Biochemist: The target is a virulence factor from Bacillota, or possibly one domain of it.

Its sequence is: MDSLESKKALNFDLNDSLLKKYYPSKNYKKGWSDLKKYFINNGFKHRQYSGYVSLYPISMAEVVQIIKKLSSNYTWLKYCVKEFDVTIVSDEYSMKSYIQPVDVFD

The starting minibinder, 77 residues long, is: MIYNFKFRLVWDKKGELFFLVSGFPPGEKEPAATLAFHIRPEDDDFAAALRKQLPELAKAKGATPDLTKQMGDAIFQ

What is the site like?

Structural biologist: A target helix bearing Met60, Val64, Ile67 and Lys68 lies beside a strand bearing Phe84 and Val86, forming a largely hydrophobic surface. The binder's first strand pairs with that strand through backbone hydrogen bonds. All structures and outcomes here are computed predictions about the interface, not measurements.

Biochemist: What would you expect Leu9Trp to do to binding?

Structural biologist: Probably weaken it, by the prediction. On the binder's first strand, Leu9 touches the target's Val64 and Ile67. Tryptophan also reaches the target's Phe84 and Val86, but the binder's Val10, Leu17 and Arg40 lose contacts. Its bulky double ring may fit awkwardly despite touching more.

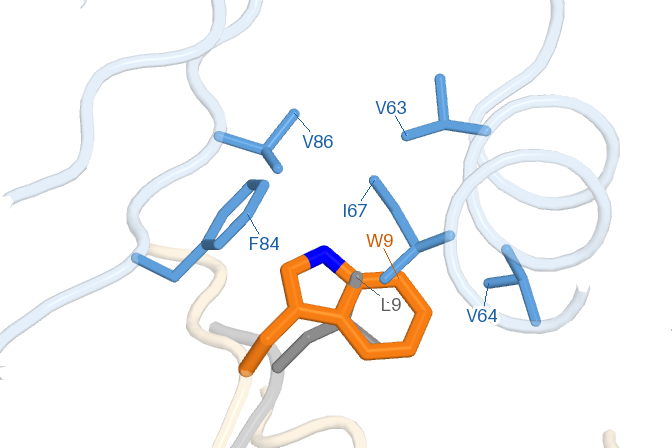
Leu9Trp, with the old side chain gray, the new one orange, and the target's Val63, Val64, Ile67, Phe84 and Val86 blue. In every panel, a dashed line is a polar contact in that particular model; the discussion ignores those that don't recur across predictions.

Biochemist: Is the starting binder improved by Phe7Leu/Asp44Ala?

Structural biologist: It appears not; predicted binding worsens. Phe7, on the binder's first strand, rests against the target's Met60, Val86 and Ile88, and leucine loses the methionine. In a binder loop, alanine gives up Asp44's faint contact with the target's Gln65 and Lys68. This variant alone cannot divide the blame.

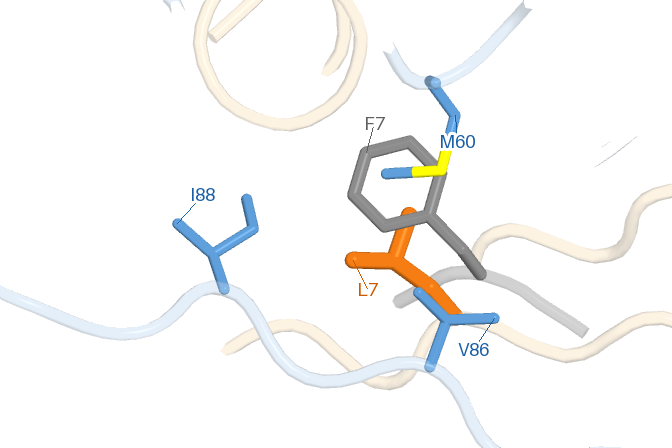
Phe7Leu beside the target's Met60, Val86 and Ile88.

Biochemist: Would you label Gln77Tyr beneficial, detrimental or neutral?

Structural biologist: Neutral, as modelled. The binder's last residue goes from grazing the target's Leu4 and Glu5 to forming a backbone hydrogen bond with Glu5. That bond does not use the ring, and it brings no evident advantage.

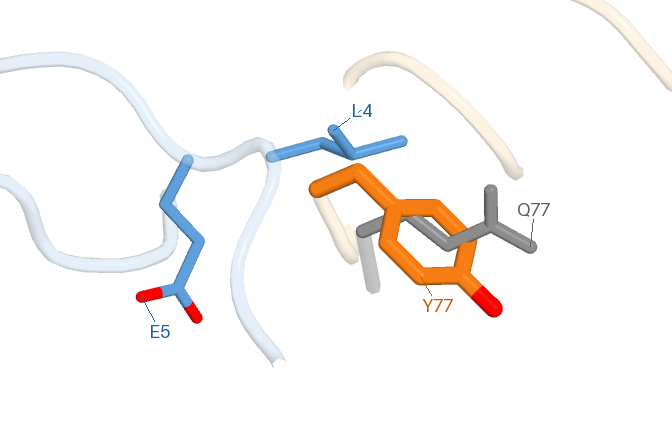
Gln77Tyr near the target's Leu4 and Glu5.

Biochemist: What should Phe7Leu do on its own?

Structural biologist: It is expected to weaken binding, so the start remains the best design so far. Leucine keeps the backbone hydrogen bond to the target's Val86 and here touches its Met60, but no longer nestles against Val86 or Ile88. In both variants, leucine seems too small to span the patch that phenylalanine covers.

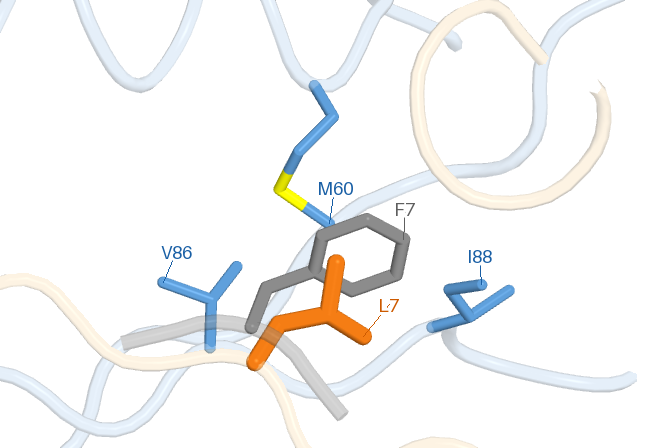
Phe7Leu with the target's Met60, Val86 and Ile88.

Biochemist: Does Leu9Phe improve the binder?

Structural biologist: It appears so in the prediction, and this becomes the best design so far. Phenylalanine retains leucine's contacts and adds hydrophobic ones with the target's Val63, Phe84 and Val86. The contacts lost elsewhere are the same as with tryptophan, so they cannot explain the difference. A single ring probably fits better between helix and strand, reaching the target's Val63 where tryptophan does not.

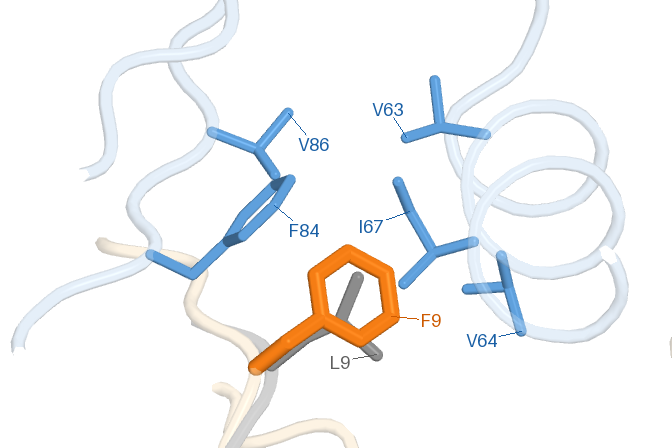
Leu9Phe among the target's Val63, Val64, Ile67, Phe84 and Val86.

Biochemist: Which label suits adding Phe19Tyr/Phe46Val?

Structural biologist: Beneficial, as computed, and both carry forward. On the binder's second strand, residue 19 keeps the target's Val64 but loses Met60. On its first helix, residue 46 keeps the target's Val64 and Gln65 but loses Ala61. The binder's Leu50 now meets that alanine, and its Pro41 backbone bonds to the target's Lys68. The smaller valine may let the helix settle differently, but neither mutation can be credited alone.

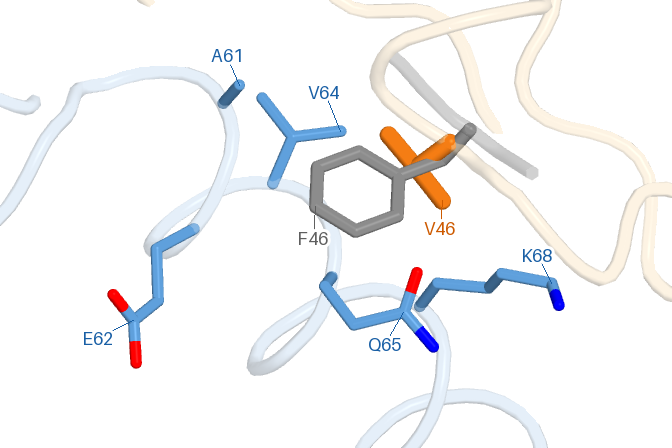
Phe46Val with the target's Ala61, Glu62, Val64, Gln65 and Lys68.

Biochemist: What effect, if any, would you expect from Leu20Asn?

Structural biologist: Probably none on predicted binding, so it is not kept. Neither side chain at this second-strand position makes lasting contact with the target. A salt bridge appears between the binder's Arg8 and the target's Asp85, without apparent benefit.

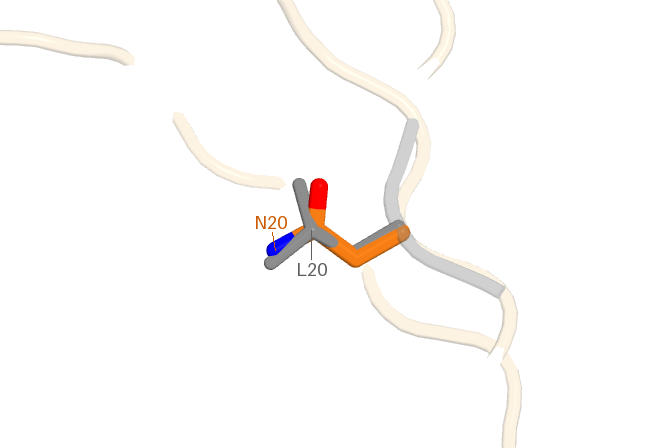
Leu20Asn, with no target residue close enough to draw.

Biochemist: Is the binder better with Trp11Leu?

Structural biologist: It appears not; modelled binding is far worse. Trp11, on the binder's first strand, lies against the target's Ile67, Ser71, Lys78, Val81 and Phe84, and hydrogen-bonds to Ser71. Leucine picks up the target's Leu77 but loses Ile67, Phe84 and the hydrogen bond. The binder's Leu50 and Ile75 also lose their links to the target's Ala61. This pocket seems to need the indole's breadth, and perhaps its hydrogen-bond donor.

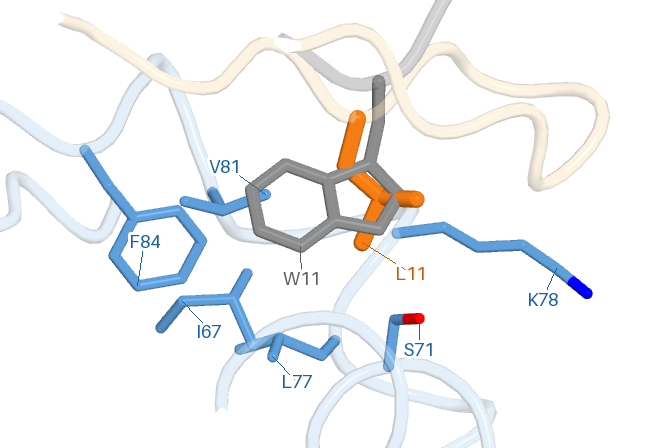
Trp11Leu among the target's Ile67, Ser71, Leu77, Lys78, Val81 and Phe84.

Biochemist: Is Tyr19Ala beneficial, detrimental or neutral?

Structural biologist: Beneficial in the prediction, making this the best design so far. Tyrosine leans on the target's Val64, whereas alanine only brushes it, and the binder's Phe7 loses its side-chain contact with the target's Val86. The contacts do not explain the gain, though removing a ring might relieve crowding.

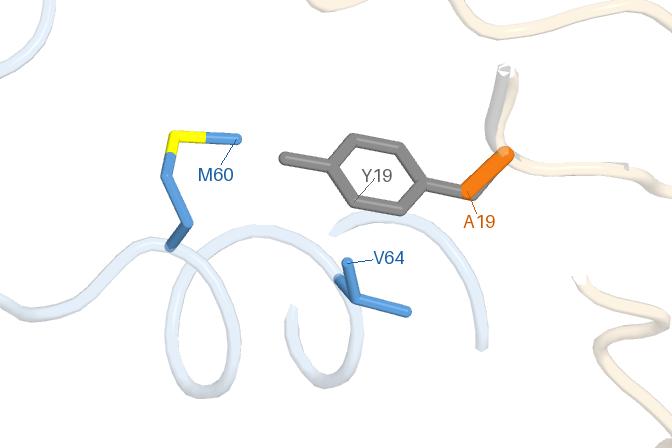
Tyr19Ala near the target's Met60 and Val64.

Biochemist: With that alanine in place, what should Asp43Glu do?

Structural biologist: Probably nothing, going by the model. This binder loop residue hydrogen-bonds to the target's Lys68 through its backbone, which it still does with the longer acidic side chain.

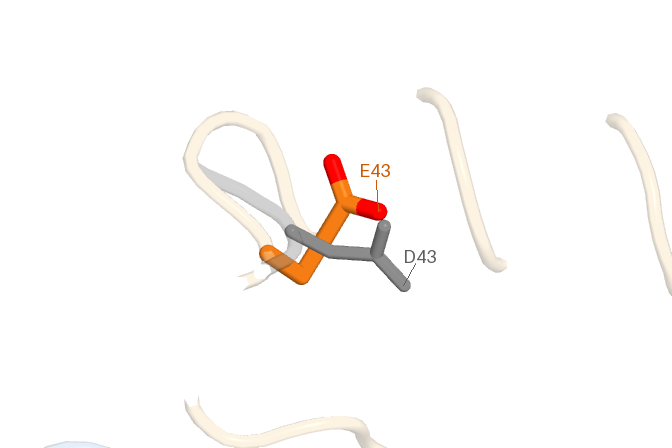
Asp43Glu, with no target residue near enough to show.

Biochemist: Does Asp44Asn improve matters?

Structural biologist: It appears not; predicted binding is about the same. Both residues merely skim the target's Gln65 and Lys68 from the loop, suggesting that the negative charge contributes little.

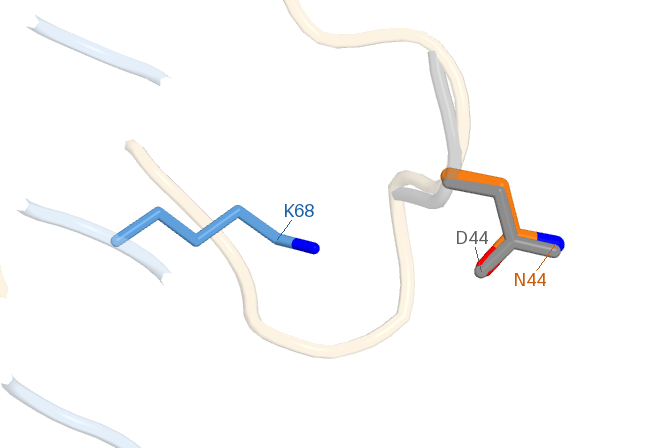
Asp44Asn beside the target's Lys68.

Biochemist: How would you classify Phe9Trp/Leu50Ala?

Structural biologist: Strongly detrimental, as computed. Tryptophan again misses the target's Val63, while alanine on the binder's first helix abandons Leu50's contacts with the target's Ala61 and Val64. The binder's Trp11 and Leu17 also let go of the target's Ile67. New contacts, including a salt bridge from the binder's Lys6 to the target's Asp85, do not compensate. Overfilling one spot and hollowing out another may both hurt, but their shares are unknown.

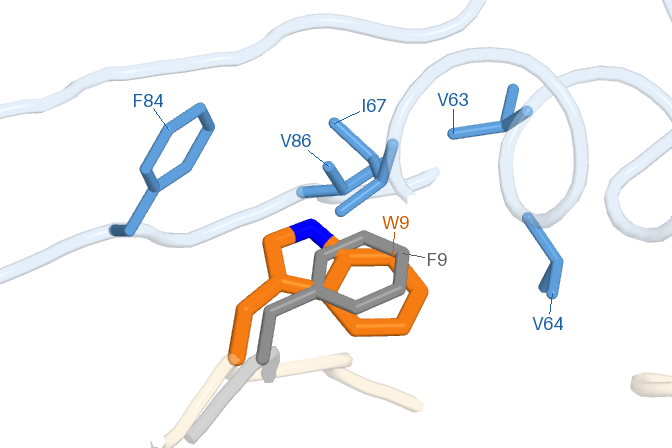
Phe9Trp among the target's Val63, Val64, Ile67, Phe84 and Val86.

Biochemist: What would you expect of Pro41Tyr/Phe76Tyr?

Structural biologist: Probably no change in modelled binding. Binder loop residue 41 keeps its backbone bond to the target's Lys68. On the binder's second helix, residue 76 leaves the target's Ala61 and only grazes its Glu5 and Ser59. The binder's Lys6 gains contacts while its Phe9, Trp11 and Leu17 lose some, so the effects may cancel.

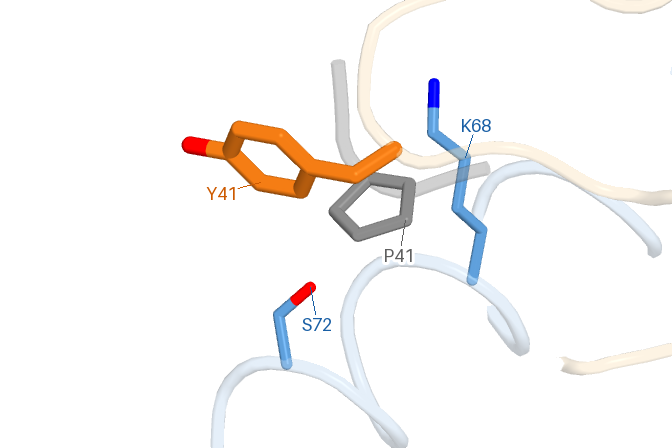
Pro41Tyr near the target's Lys68 and Ser72.

Biochemist: Is Asp43Ser an improvement?

Structural biologist: It appears not; the prediction hardly moves. Serine preserves the backbone bond to the target's Lys68, just as glutamate does. Neither charge nor length seems important among these side chains.

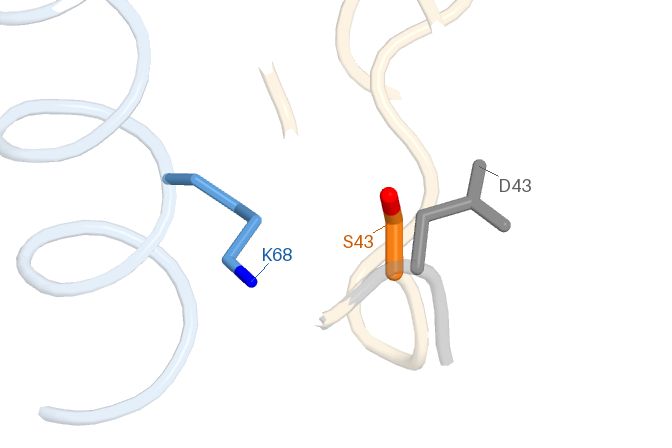
Asp43Ser beside the target's Lys68.

Biochemist: Which label would you give Gly15Lys/Ala74Ser?

Structural biologist: Neutral, by the prediction. On the binder's second strand, glycine scarcely reaches the target's Lys78, whereas lysine lies against both Lys78 and Tyr79. On the second helix, serine replaces alanine's glancing contacts with the target's Ser3 and Met60 with a backbone hydrogen bond to Ser3. These additions may be too peripheral to matter.

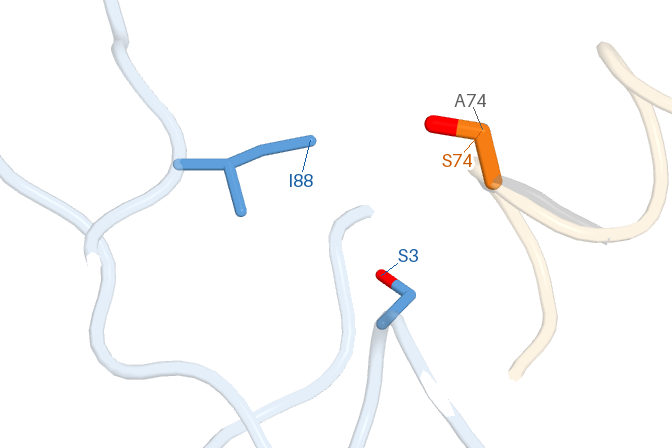
Ala74Ser with the target's Ser3 and Ile88.

Biochemist: How do you expect Leu17Phe to affect binding?

Structural biologist: It is predicted to weaken it. Leu17, on the binder's second strand, touches the target's Ile67, and phenylalanine adds the neighboring Lys68. Elsewhere, the binder's Val46 gains a backbone bond to the target's Gln65, but its Leu50 loses the target's Val64. The larger ring may disturb the surrounding fit.

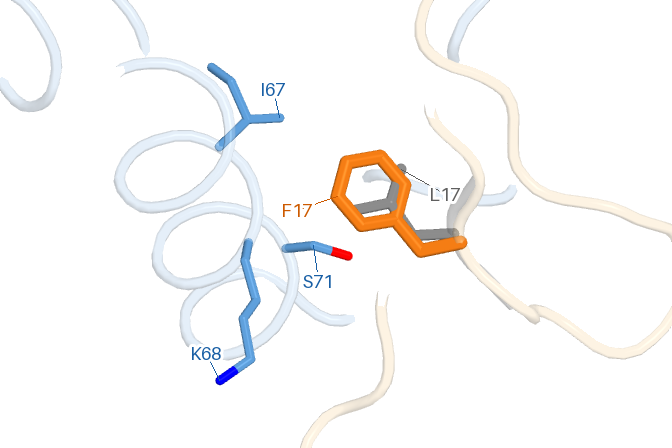
Leu17Phe beside the target's Ile67, Lys68 and Ser71.

Biochemist: Is the binder improved by Trp11Glu?

Structural biologist: It appears not; computed binding worsens greatly. Of tryptophan's partners on the target, glutamate retains only Lys78, and the binder's Phe9 loses the target's Val63. A carboxylate is costly to remove from water and probably suits this mostly hydrophobic pocket poorly, even with a lysine nearby.

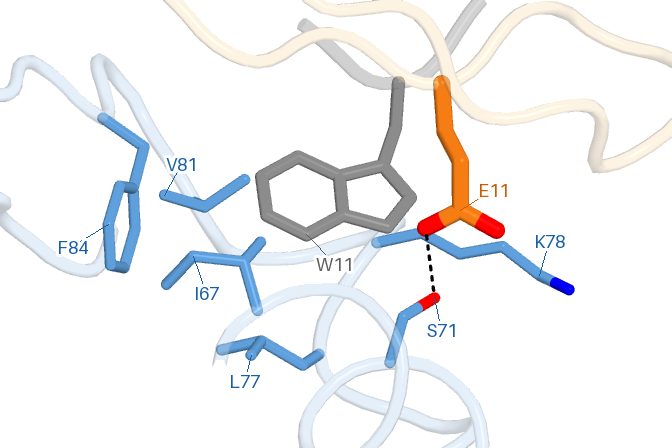
Trp11Glu among the target's Ile67, Ser71, Leu77, Lys78, Val81 and Phe84.

Biochemist: Which design is best overall?

Structural biologist: The one that differs from the start by Leu9Phe/Phe19Ala/Phe46Val. It is predicted to bind far better than the start, and its interface is modelled with confidence.

Its sequence is: MIYNFKFRFVWDKKGELFALVSGFPPGEKEPAATLAFHIRPEDDDVAAALRKQLPELAKAKGATPDLTKQMGDAIFQ

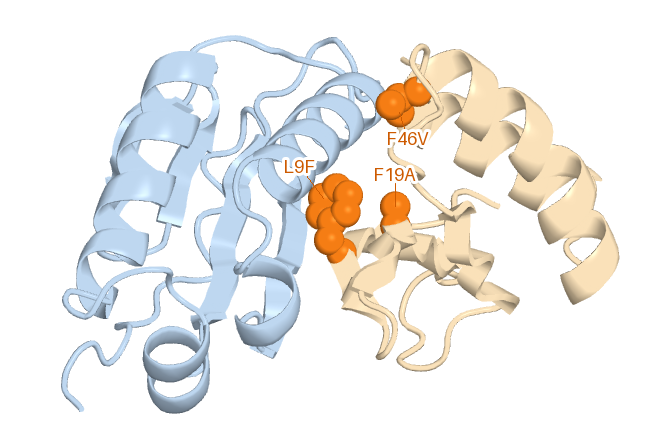
The whole final complex, with the target pale blue, the binder pale orange and the side chains changed by Leu9Phe/Phe19Ala/Phe46Val as orange spheres.

Biochemist: So what does this target want from a binder?

Structural biologist: The predictions favor a first strand that pairs with the target's backbone at Phe84 and Val86 and presents aromatic side chains sized to their pockets: phenylalanine at binder positions 7 and 9, and tryptophan at 11, hydrogen-bonded to the target's Ser71. Around them, the binder's aliphatic Leu17, Ile39, Val46 and Leu50 cover the target helix, and alanine is preferred to tyrosine at 19.

Farther out, backbone hydrogen bonds link binder positions 41 and 43 to the target's Lys68, and position 75 to its Met60 and Ala61. The loop holding 41 and 43 tolerates different side chains, and extra polar contacts at the margins bring little predicted gain.

The predictions argue against leucine at binder position 7, tryptophan at 9, phenylalanine at 17 and, especially, a smaller or charged replacement for Trp11. Trimming the binder's Leu50 is also suspect, although it appears only alongside another mutation.